# A nanobody against ribosomal protein L29, mutation by mutation

The surface our binder covered was a helical one, with aromatic and aliphatic side chains set among arginines and other polar residues. It belonged to the 50S ribosomal protein L29 of Desulforamulus, and the binder was a 117-residue nanobody. Every structure here, and every verdict on whether binding rose, fell or held, was computed rather than measured.

Here was the target: MSLTSEELREAMFRTRLEVFELMYQLRITTDPLERKSIKIRIKTLQRLHYWQIRQLQHLEEQECPLNK

And here was the starting nanobody: EVQLVESGGGLVQPGGSLRLSCAASGGTSSDYDIGWFRQAPGKEREFVAAIDVSDGITAYADSVKGRFTISADNSKNTAYLQMNSLKPEDTAVYYCAKFAGLGLQDWGQGTLVTVSS

Backbone model:
Amino acid sequence: MSLTSEELREAMFRTRLEVFELMYQLRITTDPLERKSIKIRIKTLQRLHYWQIRQLQHLEEQECPLNK
Amino acid sequence: EVQLVESGGGLVQPGGSLRLSCAASGGTSSDYDIGWFRQAPGKEREFVAAIDVSDGITAYADSVKGRFTISADNSKNTAYLQMNSLKPEDTAVYYCAKFAGLGLQDWGQGTLVTVSS
């Protein structure tokens, strides 16, 4: 079965929540190596979120086609 | 710029209930993730609950599942945290935060909840 828009929205929400928690951790972390690791993880999740946005747009366009 | 205002904190007996509110102002309706965090004296701030205001998807910390309920009013840019069956270990300053897309964190000033007999 293909991914539903509801399932994708939940995944996107959890991605945003993880980024938010990592950004808080970054604010309180002083060790340079730990800071670099956190920044890399944030960027990875931000790229995933951008891809998820595009996938959601495709799913919603299919659900509301303009057939004229 | 977004401003967040928490309200509803206070003193309550164990087993009691409180409802916290988090009102967002000066922002836009496009940023609909609101979360609640708490910080007890001498402890790190910890996640409590979050909601995607636009579609009602929620997440909770294990320690509050079944006792706390997060909800939102889309028309008012306001989130609510209903806290039932309160315990002394729920005592903390409760902060709300708005997830502005994947950008800057916006935090409120906090509201104190004290659970004590």
């Amino acid at each position: 079965m293909s991914l539903t828009s509801e399932e994708l929205r939940e995944a996107m929400f959890r991605t945003r929540l993880e980024v938010f928690e990592l950004m808080y951790q970054l604010r309180i972390t002083t060790d340079p190596l730990e800071r670099k690791s956190i920044k890399i993880r944030i960027k990875t999740l931000q790229r995933l979120h951008y891809w998820q946005i595009r996938q959601l747009q495709h799913l919603e366009e299919q659900e509301c086609p303009l057939n004229k | 710029e977004v401003q967040l205002v928490e309200s509803g904190g206070g003193l309550v007996q164990p087993g009691g209930s409180l409802r916290l509110s988090c009102a967002a102002s000066g922002g836009t309706s496009s940023d609909y993730d609101i979360g609640w965090f708490r910080q007890a004296p001498g402890k790190e701030r910890e996640f409590v609950a979050a909601i995607d205001v636009s579609d009602g998807i929620t997440a909770y910390a294990d320690s509050v599942k079944g006792r706390f309920t997060i909800s939102a009013d889309n028309s008012k840019n306001t989130a609510y945290l209903q806290m039932n069956s309160l315990k002394p270990e729920d005592t903390a300053v409760y902060y709300c935060a708005k997830f502005a897309g994947l950008g800057l964190q916006d935090w409120g000033q906090g509201t104190l909840v004290t659970v004590s007999s």

I'll number each chain sequentially, without an antibody scheme. At the start, the binder's D33 in CDR1 and D52 in CDR2 both lay against target F13 and formed salt bridges with target R16. Farther along, CDR3 and framework residues gathered around target L17, F20 and Y24. Each mutant was built on the best design so far, the baseline, and compared with it.

## CDR3 over target L17 and F20

Let's begin with F99->W. With this mutation in place, the starting design was outperformed in predicted binding. In CDR3, tryptophan rested on target L17 and F20 just as phenylalanine had, so I'd infer that the larger ring covered the same hydrophobic patch more fully. W99 joined the baseline.

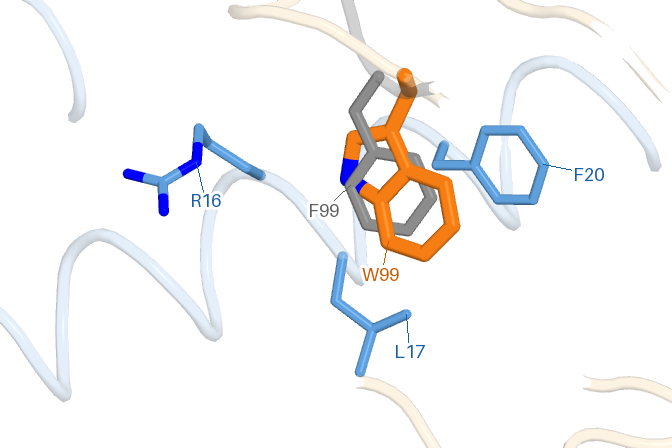
F99->W beside target R16, L17 and F20, with the old side chain gray, the new one orange and target residues blue. These views use one predicted model apiece and draw its polar contacts as dashes; only those that persist from model to model count as bonds in the text.

The mutant with A97->N + W99->A was a far weaker predicted hit than the baseline. In CDR3, A97 had touched target F20, and W99 both L17 and F20, but this mutant could not be placed reliably. Losing the ring or putting a polar amide against F20 could each have been responsible. Neither mutation was kept.

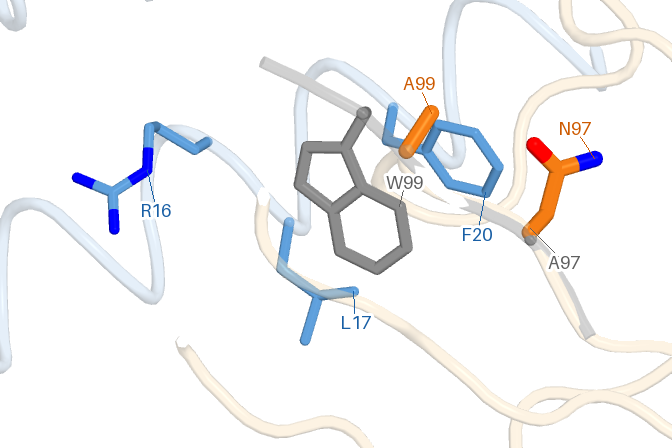
A97->N + W99->A laid onto the earlier design's pose, with target R16, L17 and F20.

## CDR1, CDR2 and the neighboring CDR3

Now take D33->W, and think of it as a large downgrade to predicted binding. The CDR1 aspartate had sat against target F13 and paired with R16, whereas the mutant had no trustworthy pose. Tryptophan cannot form that salt bridge and may also have been too bulky. D33 stayed.

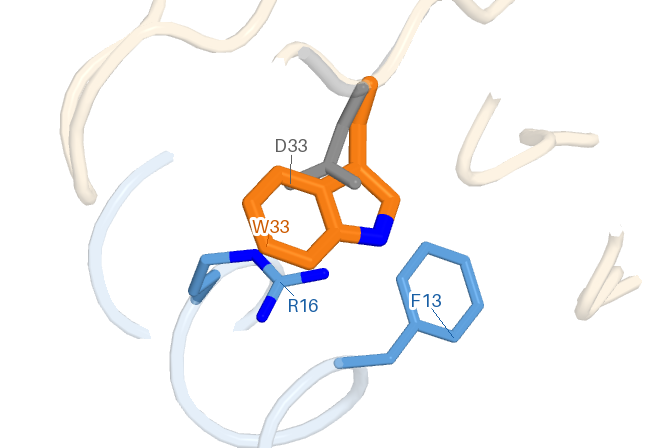
D33->W overlaid on the earlier design's pose, near target F13 and R16.

I51->Y + D55->E appeared to have little effect on modelled binding. In CDR2, position 51 only grazed target F13 with either side chain. Glutamate 55 made a salt bridge with target R9, which aspartate had scarcely reached, and binder A50 picked up target L17. Those attractive new contacts brought no evident gain, and the baseline stood.

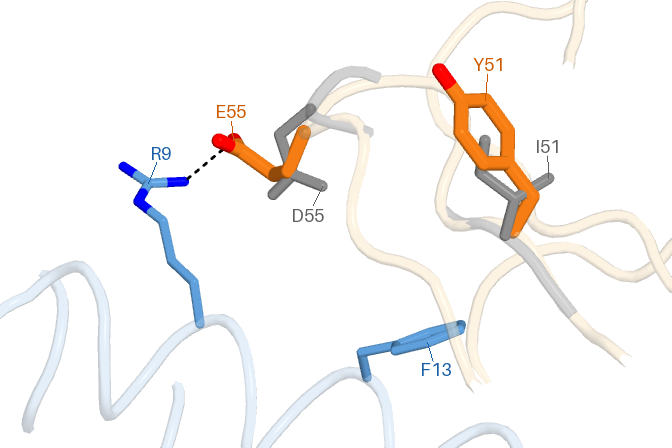
I51->Y + D55->E with target R9 and F13.

Once D55->R + L104->I went in, the baseline was surpassed as a predicted binder. Where aspartate had hardly met target R9, arginine lay against it, bringing two positive charges close. Position 104, in CDR3, had no steady target contact before or after. The contacts didn't explain the gain, and I can't credit either mutation alone. Both were carried forward.

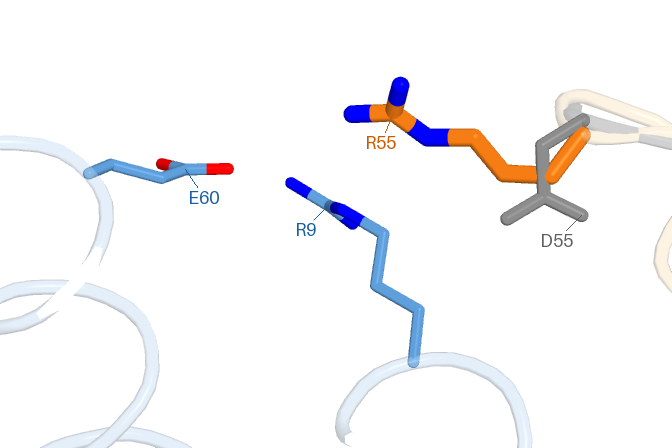
D55->R with target R9 and E60.

The nanobody with R55->Y + W99->Q was computed to be a much weaker hit. Tyrosine stayed against target R9. Glutamine kept touching target F20 and hydrogen-bonded to the backbone of R16, but gave up L17. Binder A59 also lost target F13, and binder W107 lost F20. I'd suspect the thinner hydrophobic cover, though neither mutation was isolated. The pair was dropped.

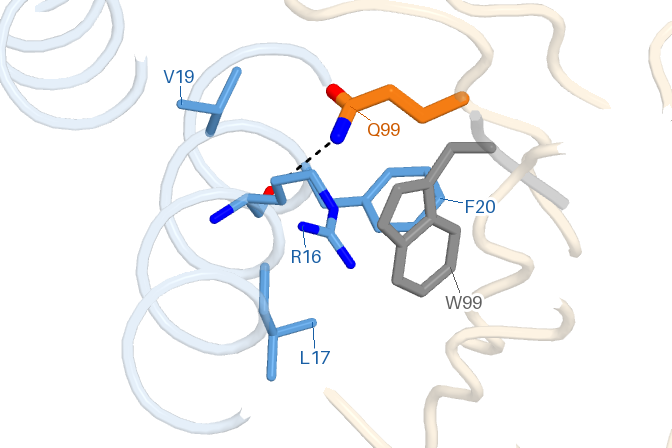
W99->Q among target R16, L17, V19 and F20.

You can think of I34->M as roughly neutral for predicted binding. This CDR1 position sat right next to binder D33, yet neither isoleucine nor methionine made steady contact with the target, which would fit so little change. The baseline kept I34.

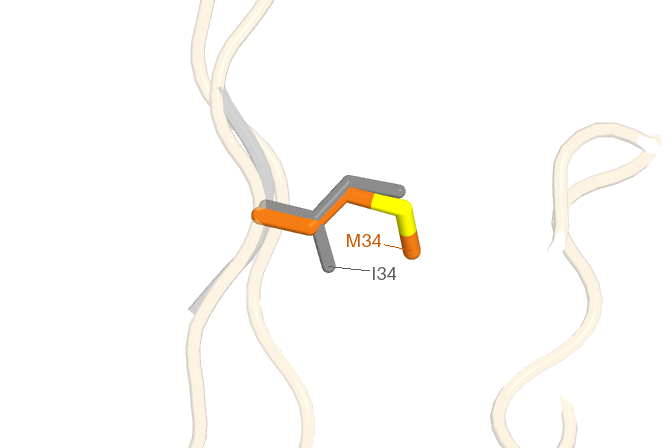
I34->M, with no target residue close enough to be drawn.

## The edges, around target R27, R9 and H49

R55->Y + Q105->D seemed to leave modelled binding about where it was. Tyrosine replaced the like-charge pairing at target R9 with a hydrogen bond. In CDR3, Q105 had touched target F20 and M23 and hydrogen-bonded to the F20 backbone. Aspartate retained only the F20 packing, but added a salt bridge to target R27. Neither mutation was adopted.

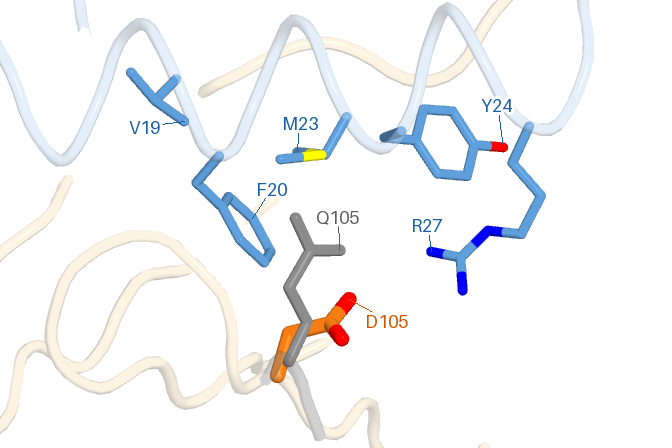
Q105->D in the double mutant, with target F20, M23, Y24 and R27.

When Q105->D went in alone, the baseline was by far the better predicted binder. This time aspartate lost glutamine's contacts and made no steady ones of its own, even with target R27. Since the two mutants differed only at binder position 55, the cost of D105 apparently depended on a residue in another loop. The baseline was unchanged.

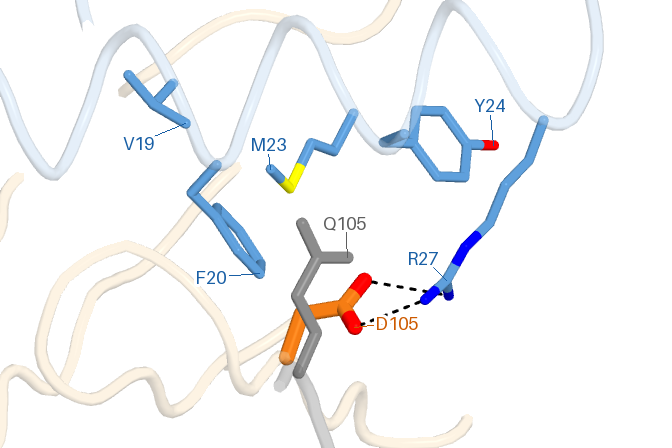
Q105->D alone, with target F20, M23, Y24 and R27.

The binder with I57->V was a weaker hit in the prediction. This CDR2 isoleucine had spanned target R9, E10 and F13. Valine, one carbon shorter, reached only E10 and F13, which suggested that the extra reach mattered. I57 was retained.

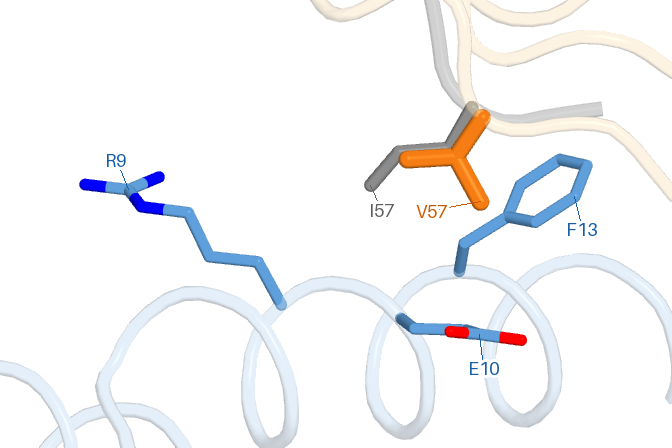
I57->V beside target R9, E10 and F13.

Consider G101->F + G103->R an essentially neutral pair for computed binding. In CDR3, G101 had just brushed target R16, while phenylalanine settled against R16, V19, Q46 and H49. But binder L102 had already covered those residues, and it now lost R16 and H49, so one side chain may simply have displaced another. Position 103 skimmed target M23 either way. Both glycines stayed.

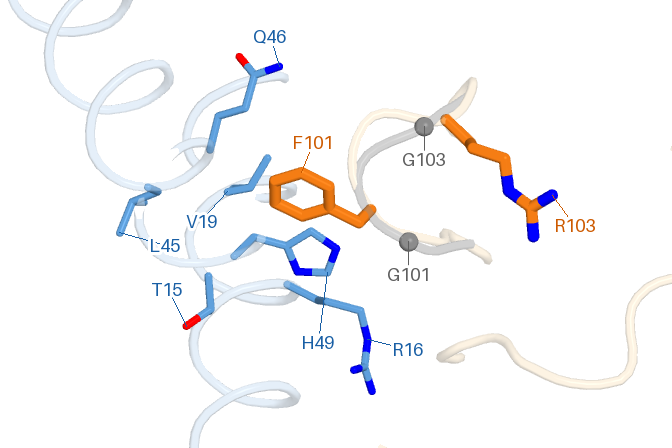
G101->F + G103->R near target R16, V19, Q46 and H49.

Q105->G appeared to improve predicted binding. Yet glycine gave up the hydrogen bond to the backbone of target F20 and the packing against M23, leaving only a faint touch on F20. Contacts alone couldn't account for that. Perhaps glycine let CDR3 relax in a way that glutamine and aspartate did not. G105 entered the baseline.

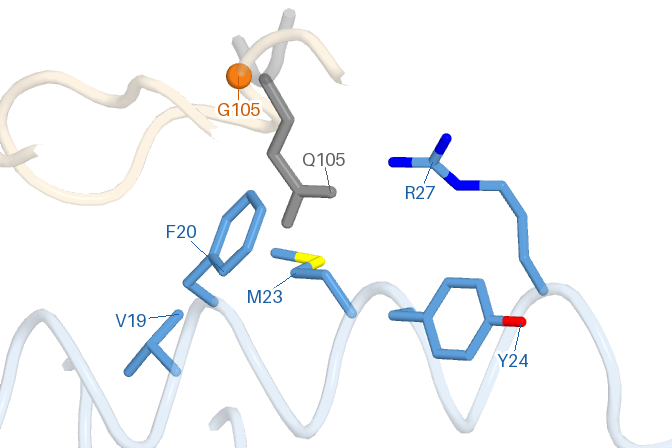
Q105->G with target F20, M23, Y24 and R27.

## Around target R9, F13 and R16

With D52->P + W99->F introduced, the baseline remained much the better predicted binder. Proline still touched target F13 but lost the salt bridge to R16, and binder R55 and I57 both came away from target R9. Phenylalanine kept target L17 and F20 and added F13 and R16. Proline may have reshaped CDR2, but F99 had already fared worse than W99, so both could have contributed. Neither was kept.

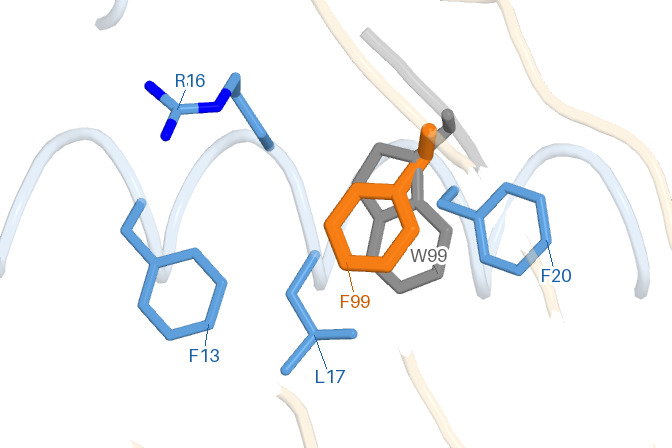
W99->F among target F13, R16, L17 and F20.

The mutant with R55->Q was predicted to be a comparable hit to the baseline. Glutamine still leaned on target R9, without the like charge. A positive charge at binder position 55 therefore seemed neither necessary nor especially costly. R55 remained.

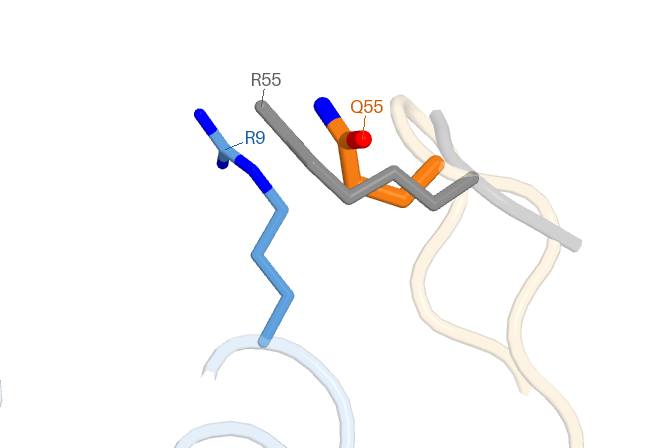
R55->Q next to target R9.

D33->E appeared to impair modelled binding severely. Aspartate had packed against target F13 and bridged to R16, but with glutamate no dependable pose emerged. Notice that the charge was the same and the side chain just one methylene longer. Together with the tryptophan result, that suggested a site with tight geometry. D33 stayed.

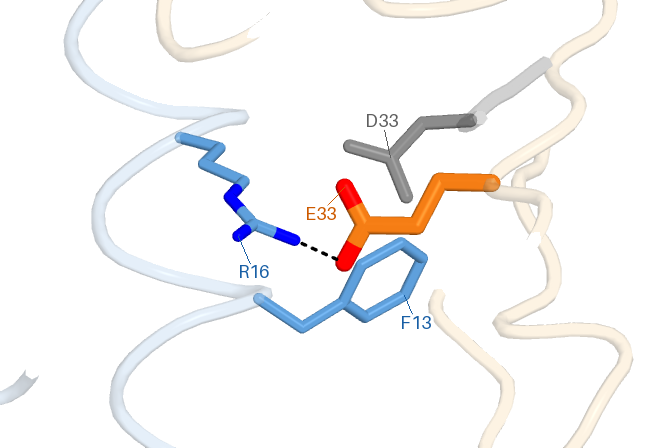
D33->E with target F13 and R16.

Think of D52->L + I104->Y as a downgrade to predicted binding. Leucine preserved the contact with target F13 but could not pair with R16, while position 104 traded a glancing contact with target F20 for one with M23. The missing salt bridge was a plausible cause, as with proline, though neither mutant isolated it. The pair was set aside.

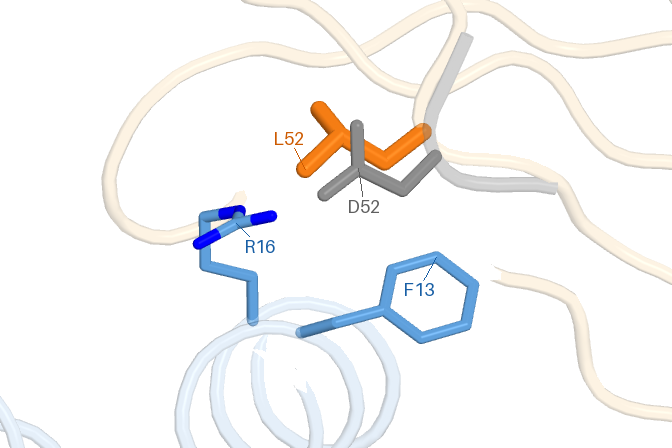
D52->L with target F13 and R16.

## The whole interface

The best design overall carried D55->R + F99->W + L104->I + Q105->G. It was predicted to bind far better than the starting nanobody, and its interface was modelled with confidence.

Here was its sequence: EVQLVESGGGLVQPGGSLRLSCAASGGTSSDYDIGWFRQAPGKEREFVAAIDVSRGITAYADSVKGRFTISADNSKNTAYLQMNSLKPEDTAVYYCAKWAGLGIGDWGQGTLVTVSS

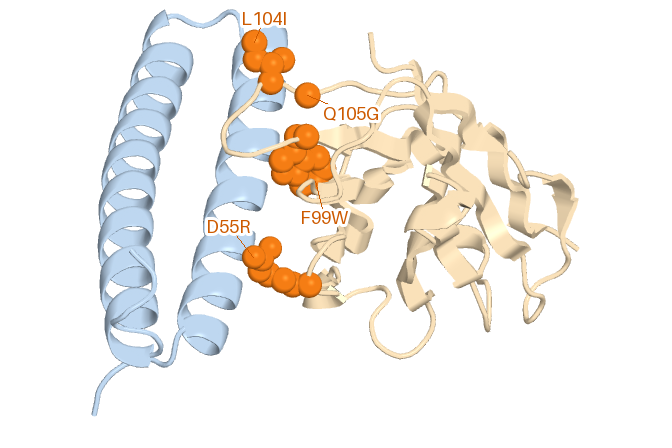
The whole final complex, with the target pale blue, the binder pale orange and side chains that differ from the start as orange spheres.

So what did this target want? Over target L17 and F20, the predictions favored a large aromatic at binder position 99, tryptophan ahead of phenylalanine, alongside binder F37, F47, A97 and W107. At target F13 and R16, they favored short acidic side chains, clearly at binder position 33 and probably at 52. Isoleucine did better than valine at binder position 57, and glycine was the best residue tried at 105. Binder position 55 accepted arginine or glutamine about equally.

The predictions argued against enlarging binder D33, shortening I57 or placing aspartate at 105 on its own. With less certainty, because those mutations came in pairs, they also argued against removing the acid at 52 or the ring at 99. Extra contacts at the edges were no guarantee of a gain. What the predictions favored was broad hydrophobic cover of target L17 and F20, with two well-placed aspartates at target R16.